A nanobody against a PemK/MazF family toxin

The starting design was a nanobody of 126 residues, seated against a PemK/MazF family toxin from a type II toxin-antitoxin system.

Target sequence: MNNKYELGDIVWVKNILNKQSSININHLFVIISNNGEAIPVEYFGFVVSSNLSKSKFNSKFEYNEPLNKSSSNHLIKDSIVKCDVPYNIKSSEINYKIGSVDIEDLLRFLNSYKKFLKSN

Starting nanobody: QVQLVESGGGLVQAGGSLRLSCAASGRTELLFEMGWFRQAQGKEREFVATINLVSDSTYYTNSVKGRFTISRDDATNTVYLQMNSLKPEDTAIYYCAANAGVRSGLTPKESHYNYWGQGTQVTVSS

The two are predicted to dock like this:
């Protein structure tokens, strides 16, 4: 099986360290990196969260972007993508790809991350 | 989606200088990084220099450090490679490359880059 994932792929990742809680969790991520290897050992990704009730508009959540469910991304619920906290994801932690975001969503996420980088 | 066009190649004597240009057009808001690779006849294409389009951080292969300088024009998404103290071993086709994603990995590799120019020949005579 080819284990190379592409920019915009949404992947299910098991047992990844949550930076805020220091507890390993399972999460969906949008791949935002190129690795350069035929079978990469790592990726960067933005976490996808379906908990919209806690993601209100304030400076703490300024770089959260909406991601609505669609036929191509296979999300069960409308979600957000946290574009200021890229996670380093080992290829061995990825269980499977569930779908992909379209190019306009990917551009919006990357643009939000560019804004974050310029402000820090 | 993005097109890259190189210019500025040519023939120069050893010790001389050339400046290469790479103009990016199309959906350039995708780009995080632009850089240069080169391919000498009979060899694999190798990394030369890259510049991060958000931070302006630069990175060079060891053989060109101190001789080559990569820079960009903020307004036009044009990247330059100033090549000084040229040597015959710098003779190659120079390719502009651009990356739409965040680079994963410390050393730039050919497969990190989504978009490529057609190349411009640089020939350094001794």
């Amino acid at each position: 099986m080819n284990n190379k994932y592409e920019l915009g792929d949404i992947v299910w990742v098991k047992n990844i360290l949550n930076k805020q809680s220091s507890i390993n969790i399972n999460h969906l991520f949008v791949i935002i990196s190129n690795n350069g290897e035929a079978i990469p050992v790592e990726y960067f990704g933005f976490v996808v969260s379906s908990n919209l009730s806690k993601s209100k508009f304030n400076s703490k959540f300024e770089y959260n972007e909406p991601l609505n469910k669609s036929s191509s991304n296979h999300l069960i619920k409308d979600s957000i993508v946290k574009c200021d906290v890229p996670y380093n994801i080992k290829s061995s932690e990825i269980n499977y790809k569930i779908g992909s975001v379209d190019i306009e969503d990917l551009l919006r996420f990357l643009n939000s991350y560019k804004k974050f980088l310029k402000s820090n | 989606q993005v097109q890259l066009v190189e210019s500025g190649g040519g023939l120069v004597q050893a010790g001389g200088s050339l400046r290469l240009s790479c103009a990016a057009s199309g959906r350039t808001e995708l780009l995080f990084e632009m850089g240069w690779f080169r391919q000498a006849q009979g060899k694999e294409r190798e990394f030369v220099a890259t510049i991060n389009l958000v931070s302006d951080s630069t990175y060079y292969t060891n053989s060109v450090k101190g001789r080559f300088t990569i820079s960009r024009d903020d307004a036009t998404n044009t990247v330059y490679l100033q090549m000084n103290s040229l040597k015959p071993e710098d003779t190659a086709i120079y390719y502009c490359a651009a990356n739409a994603g965040v680079r994963s990995g410390l050393t730039p590799k050919e497969s990190h880059y989504n978009y490529w120019g057609q190349g411009t020949q640089v020939t350094v005579s001794s």

The structures and binding changes described here all came from computation, not measurement. Residues are numbered sequentially along each chain, not by an antibody scheme.

The nanobody met the toxin in two places. Its CDR1, joined by Val54 of CDR2, lay along a target helix from Ile103 to Leu117. Its CDR3 made hydrogen bonds along the target loop from Ile32 to Glu37, reached the strand bearing the target's Glu42 and Phe44, and paired its own Lys109 with the target's Glu37 in a salt bridge.

The first step put isoleucine in place of the binder's Leu31, whose backbone hydrogen-bonded to the target's Lys114, and arginine in place of Asn99, which hydrogen-bonded to the target's Asn34. The variant was predicted to lose affinity, and the starting design remained the current lead. The model could not place it reliably. A long, charged arginine may have fitted poorly beside the loop, but either edit could have been responsible.

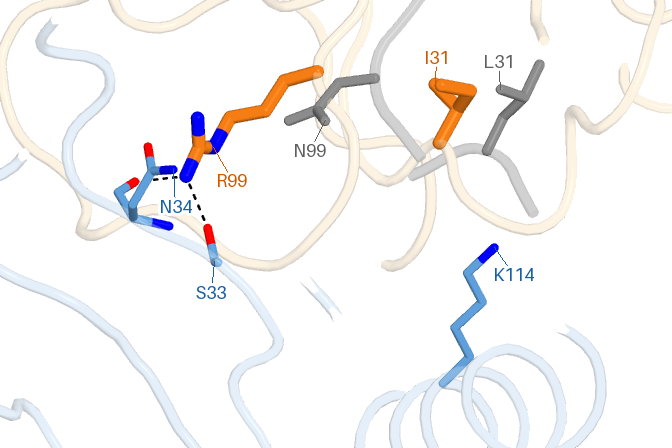
Binder Arg99 and Ile31 near target Asn34 and Lys114, with old side chains in gray, new ones in orange and target residues in blue. Only one of the repeated predictions is pictured each time, with dashes for its possible hydrogen bonds; the discussion ignores those that don't recur across predictions.

Next came serine in place of the binder's Arg27 and tyrosine in place of Ser104. The arginine had formed a salt bridge with the target's Glu104 and leaned on Leu107, while the serine had hydrogen-bonded to the target's Asn34, Asn35 and Glu42. Predicted binding fell far below that of the current lead. No dependable pose emerged. Serine probably could not reach the helix, and tyrosine may have crowded the loop.

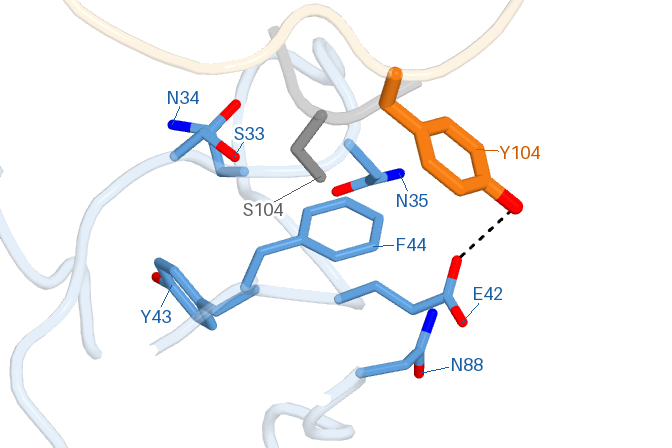
Tyrosine in place of binder Ser104, with target Asn34, Asn35, Glu42 and Phe44.

The third step revisited two of the binder's hydrogen-bonding side chains, with tyrosine in place of Asn99, beside the target's Asn34, and threonine in place of Ser104, beside the target's Asn35. Together they strengthened predicted binding greatly, and this variant became the current lead. Tyr99 rested on the target's Asn34 and bonded to its backbone. Thr104 kept the bond to the target's Asn35 and now lay against Tyr43 and Phe44, plausibly because threonine retains a hydroxyl while adding a methyl group. The binder's Leu30 also reached the target's Leu106, although several CDR3 bonds to the loop disappeared. Neither edit could be credited separately.

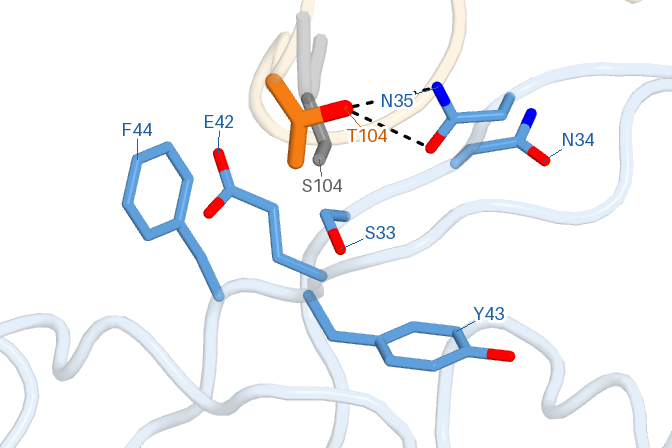
Threonine in place of binder Ser104, with target Asn35, Tyr43 and Phe44.

Aspartate in place of the binder's Phe32 was then combined with valine in place of Ala100. The phenyl ring had sat against the target's Leu110, Tyr113 and Lys114, whereas the alanine only grazed the target's Leu7 and Asn34. With this pair, affinity was expected to fall steeply, and the edits were dropped. The pose was uncertain. A carboxylate on a largely nonpolar patch seemed the likelier problem, though valine may have contributed.

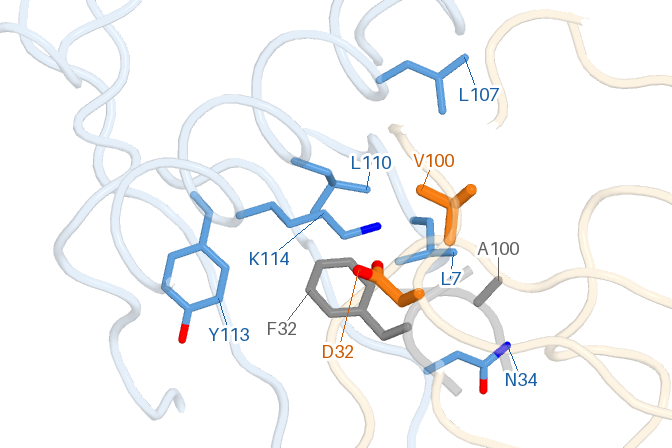
Binder Asp32 and Val100, with target Leu7, Asn34, Leu110 and Tyr113.

The fifth step used glutamine in place of the binder's Val54, which touched the target's Lys114, Leu117 and Lys118, and serine in place of His112, which rested on the target's Asn35. The computed change was a large decrease in binding, so neither was kept. There was no trustworthy pose to inspect. A polar amide may have been a poor partner for leucine and the lysines' hydrocarbon stems, and serine offered the loop less surface.

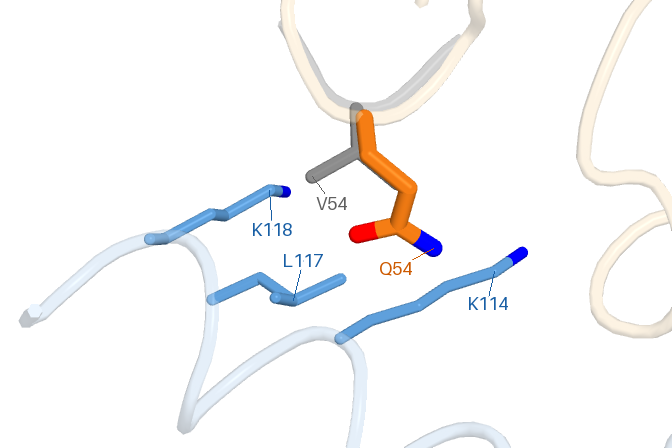
Glutamine in place of binder Val54, laid onto the earlier design's pose, with target Lys114, Leu117 and Lys118.

Leucine in place of the binder's Thr104 followed, along with serine in place of Asn114. The old residues had hydrogen-bonded to the target's Asn35 and Asn34, respectively. With these edits, modelled binding weakened sharply, and the current lead stood. The variant found no convincing position. Leucine has no hydroxyl and serine is shorter than asparagine, so both bonds may have been forfeited.

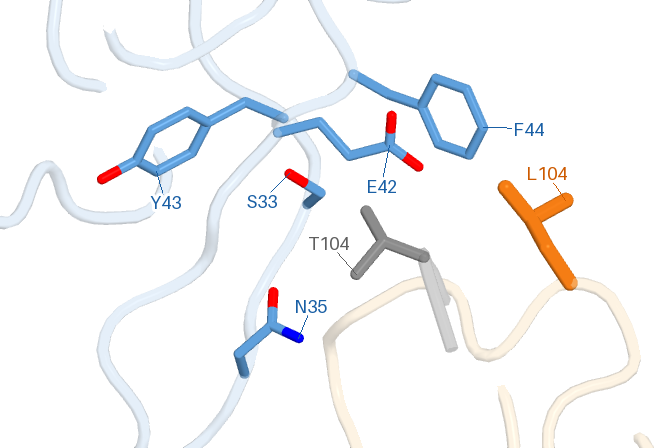
Leucine in place of binder Thr104, laid onto the earlier design's pose, with target Asn35, Tyr43 and Phe44.

The seventh step put tyrosine in place of the binder's Arg27, by now resting on the target's Ile103, and glutamate in place of Ala100, at the fringe of the target's Leu7 and Asn34. This variant was predicted to lose much of its affinity and was set aside. Its placement was unreliable. A rigid ring beside the helix or a charge beside the target's Leu7 could each have been costly.

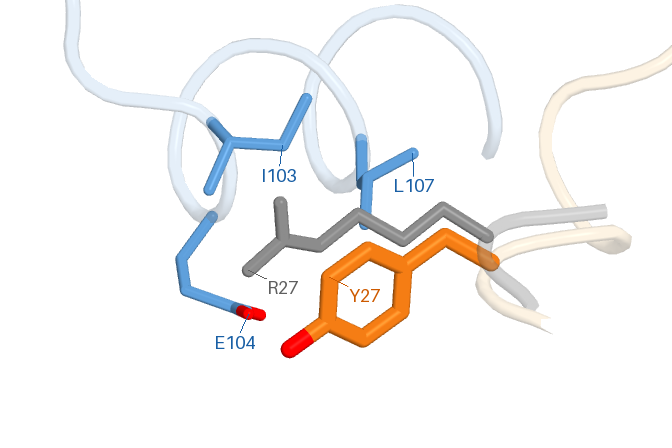
Tyrosine in place of binder Arg27, laid onto the earlier design's pose, with target Ile103, Glu104 and Leu107.

Two hydrophobic edits came next, valine in place of the binder's Leu30 and leucine in place of Phe32. Between them, the old residues had covered the target's helix, the leucine at Ile103, Leu106 and Leu107 and the ring at Leu110, Tyr113 and Lys114. The prediction was a heavy loss relative to the current lead. No clear pose was found. Both replacements were smaller, which suggested that nonpolar character without enough reach was insufficient.

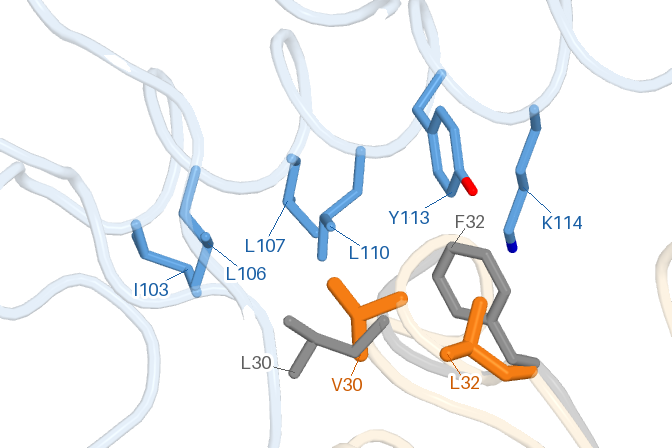
Binder Val30 and Leu32, laid onto the earlier design's pose, with target Ile103, Leu107, Leu110 and Tyr113.

The ninth step was a single edit, asparagine in place of the binder's Phe32, the ring against the target's Leu110, Tyr113 and Lys114. It weakened predicted binding severely and was discarded. Although the pose was unresolved, this loss belonged to one position. Even without a charge, a small polar side chain apparently could not replace the broad nonpolar face of phenylalanine.

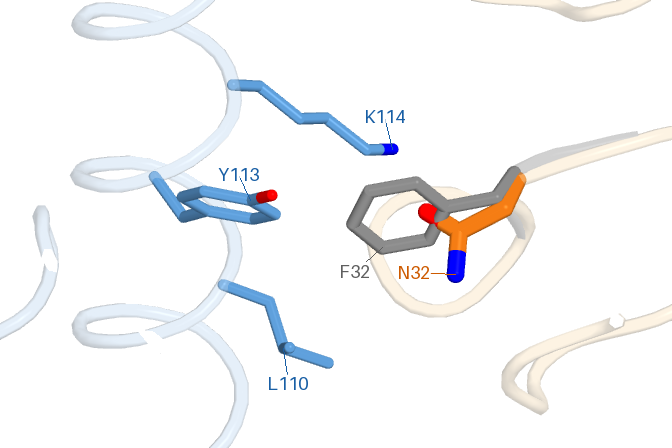
Asparagine in place of binder Phe32, laid onto the earlier design's pose, with target Leu110, Tyr113 and Lys114.

Leucine in place of the binder's Glu29 was then paired with tyrosine in place of Ala100. The glutamate had touched the target's Asn111 and bonded through its backbone to Lys114, while the alanine hardly met the target's Leu7 and Asn34. Affinity was expected to drop a long way, and the pair was not retained. The model settled on no firm pose. All three larger residues tried at binder position 100 had accompanied losses, hinting at limited room, but each had come with another edit.

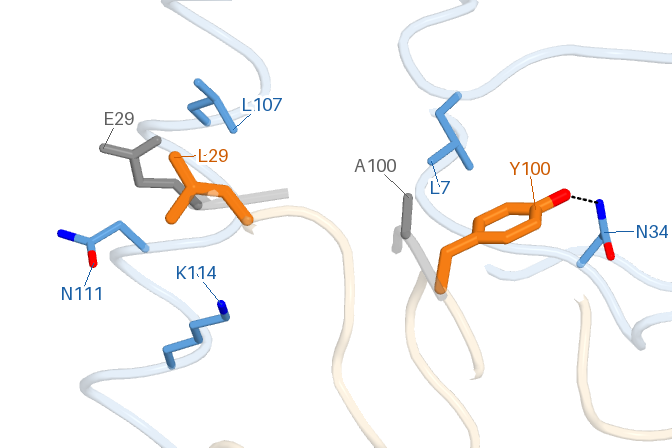
Binder Leu29 and Tyr100, with target Leu7, Asn34, Asn111 and Lys114.

The eleventh step again used leucine in place of the binder's Phe32, on the target's Leu110 and Tyr113, now with aspartate in place of Asn114, the binder's partner for the target's Asn34. Computed binding showed a large decrease, leaving the current lead unchanged. The pose was again doubtful. Leucine had now appeared in two heavy losses, consistent with a need for the ring, although aspartate also removed a hydrogen-bond donor.

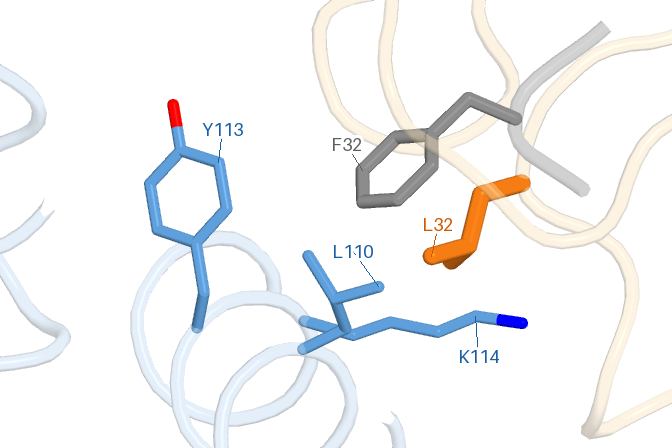
Leucine in place of binder Phe32, with target Leu110, Tyr113 and Lys114.

Phenylalanine in place of the binder's Leu31 was tried alone, at a position that met the target's Lys114 through a backbone hydrogen bond. With it, predicted binding held roughly steady, and the edit was not carried forward. That bond survived, and the binder's Val102 regained a backbone bond to the target's Asn34. A main-chain contact would be expected to tolerate some side-chain variation.

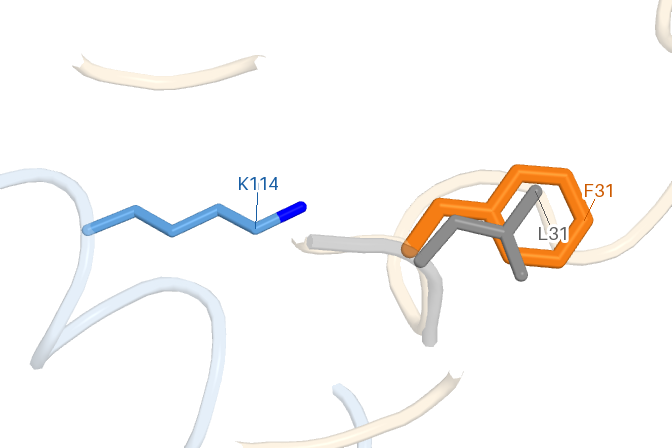
Phenylalanine in place of binder Leu31, with target Lys114.

The thirteenth step put isoleucine in place of the binder's Val54, against the target's Lys114, Leu117 and Lys118, and glycine in place of Thr104, against the target's Asn35, Tyr43 and Phe44. The variant was predicted to lose affinity and was passed over. Ile54 kept two partners but lost the target's Lys118, and Gly104 only brushed the target's Phe44. The binder's Leu31 also lost its backbone bond. Removing threonine's hydroxyl and methyl was a plausible cause, though not an isolated one.

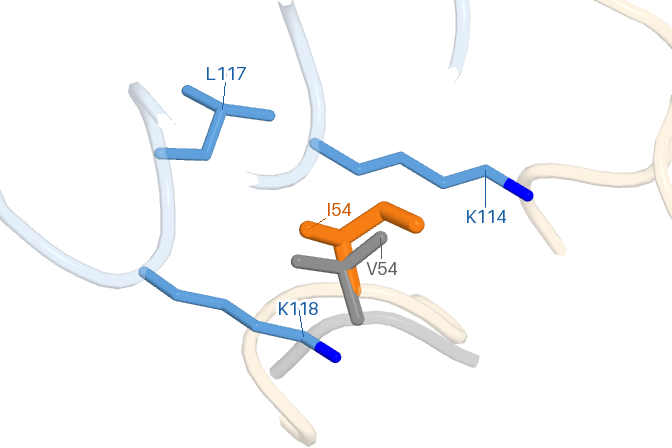
Isoleucine in place of binder Val54, with target Lys114, Leu117 and Lys118.

Then came glutamine in place of the binder's Arg27, which touched the target's Ile103. The predicted result was a gain, and this variant became the current lead. Gln27 lay against both Ile103 and Leu107 of the target, and the binder's His112 gained a hydrogen bond to the target's Glu37. Arginine's original salt bridge was already absent, so a neutral, flexible side chain probably sacrificed little and settled better on the helix.

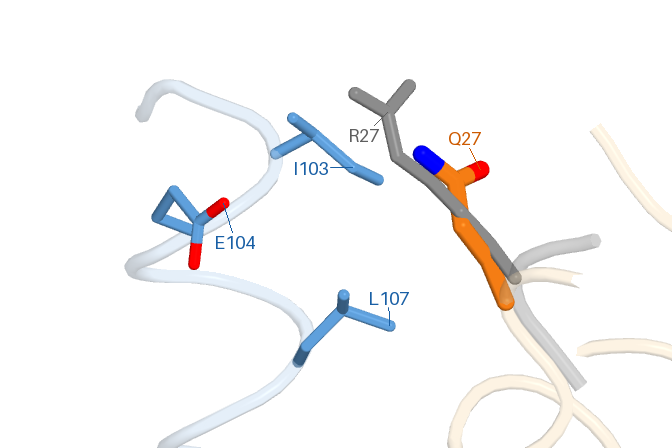
Glutamine in place of binder Arg27, with target Ile103, Glu104 and Leu107.

The fifteenth step changed two binder residues that hydrogen-bonded to the target's Asn34, with isoleucine in place of Tyr99 and glutamine in place of Asn114. The pair strengthened predicted binding and was carried forward as the current lead. Ile99 scarcely reached the target's Asn34, but Gln114 both bonded to it and rested on it. The binder's Ala100, Val102 and Thr104 all gained backbone bonds to that asparagine, while Thr104 lost the target's Tyr43 and His112 gave up bonds to the target's Asn35 and Glu37. CDR3 seemed to have settled more closely around Asn34, through either edit or both.

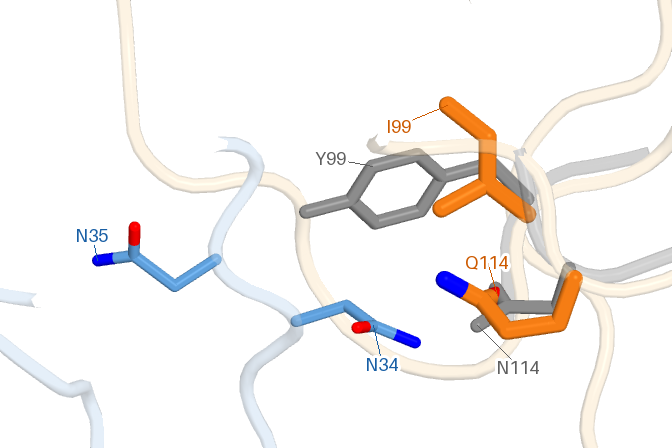
Binder Gln114 and Ile99, with target Asn34 and Asn35.

Tyrosine in place of the binder's Phe32, on the target's Leu110, Tyr113 and Lys114, was next combined with valine in place of Thr104, which bonded to the target's Asn34 and Asn35. Affinity was expected to fall greatly, and both edits were left behind. Tyr32 kept the ring's contacts and added a bond to the backbone of the target's Leu110. Val104 kept its backbone bond and packing on the strand but no longer hydrogen-bonded to the target's Asn35. Since valine is nearly threonine's shape, the missing hydroxyl was a natural suspect, though burying tyrosine's hydroxyl may also have carried a cost.

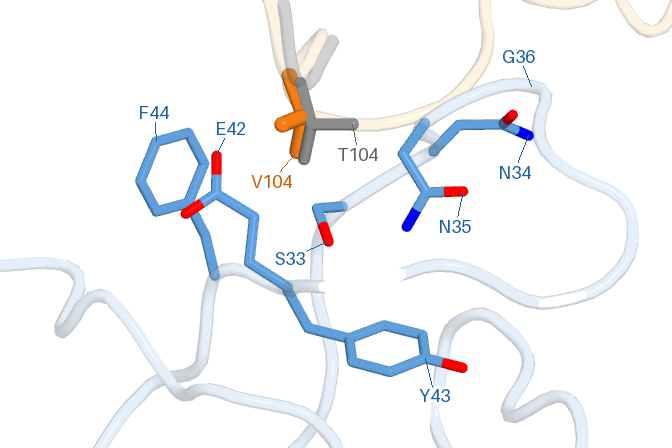
Valine in place of binder Thr104, with target Asn34, Asn35, Glu42 and Phe44.

The seventeenth step put phenylalanine in place of the binder's Thr28, which only skimmed the target's Lys114. The computed change in binding was essentially none, and the edit was not kept. The ring made just as little contact, and small gains and losses elsewhere appeared to cancel.

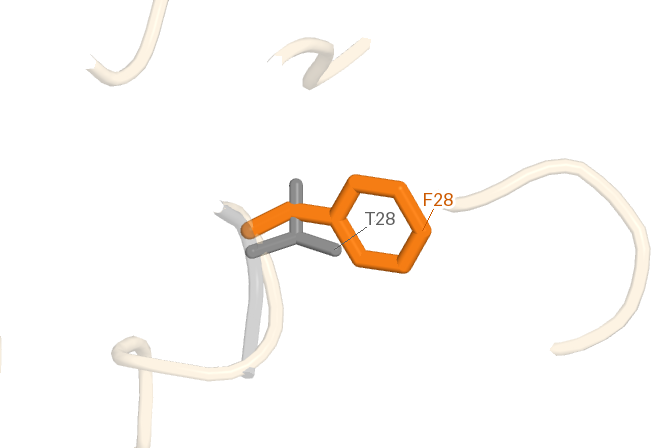
Phenylalanine in place of binder Thr28, with no target residue close enough to be drawn.

The best design overall was that of the fifteenth step, carrying Gln27, Ile99, Thr104 and Gln114. It was predicted to bind far better than the start, with a confidently modelled interface.

Final nanobody: QVQLVESGGGLVQAGGSLRLSCAASGQTELLFEMGWFRQAQGKEREFVATINLVSDSTYYTNSVKGRFTISRDDATNTVYLQMNSLKPEDTAIYYCAAIAGVRTGLTPKESHYQYWGQGTQVTVSS

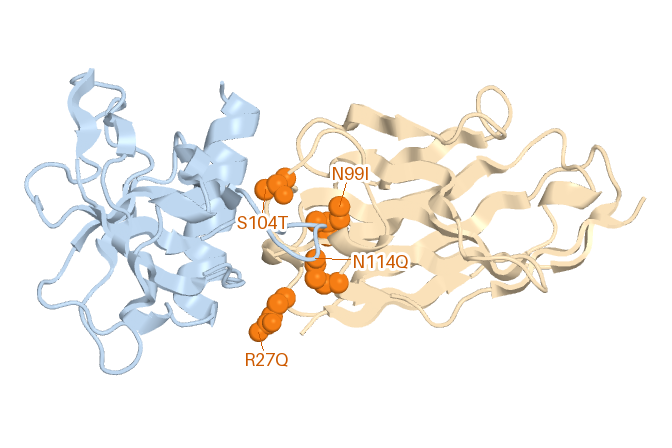
The final complex, with the target in pale blue, the binder in pale orange and side chains that differ from the start as orange spheres.

Along the target's helix, from Ile103 to Lys118, the predictions favored a well-fitted, largely nonpolar cover: phenylalanine at binder position 32, leucine at 30, valine at 54 and neutral glutamine at 27. A small polar residue at 32 was the clearest thing to avoid, and aspartate, leucine and tyrosine there appeared only in losing pairs. Extra bulk at binder positions 28 and 31 brought no predicted benefit.

At the target's loop, the predictions favored hydrogen bonds centered on Asn34 and Asn35. These came from the binder's backbone at 100, 102 and 104, a glutamine at 114 paired with isoleucine at 99, and a threonine at 104 that also packed on the target's Phe44. The binder's Ser111 and His112 stayed against the target's Gly36, and its Lys109 kept the salt bridge to Glu37. With the caution that the evidence came from paired edits, the predictions argued against enlarging the binder's Ala100, and against either a bulky residue or one lacking a hydroxyl at 104.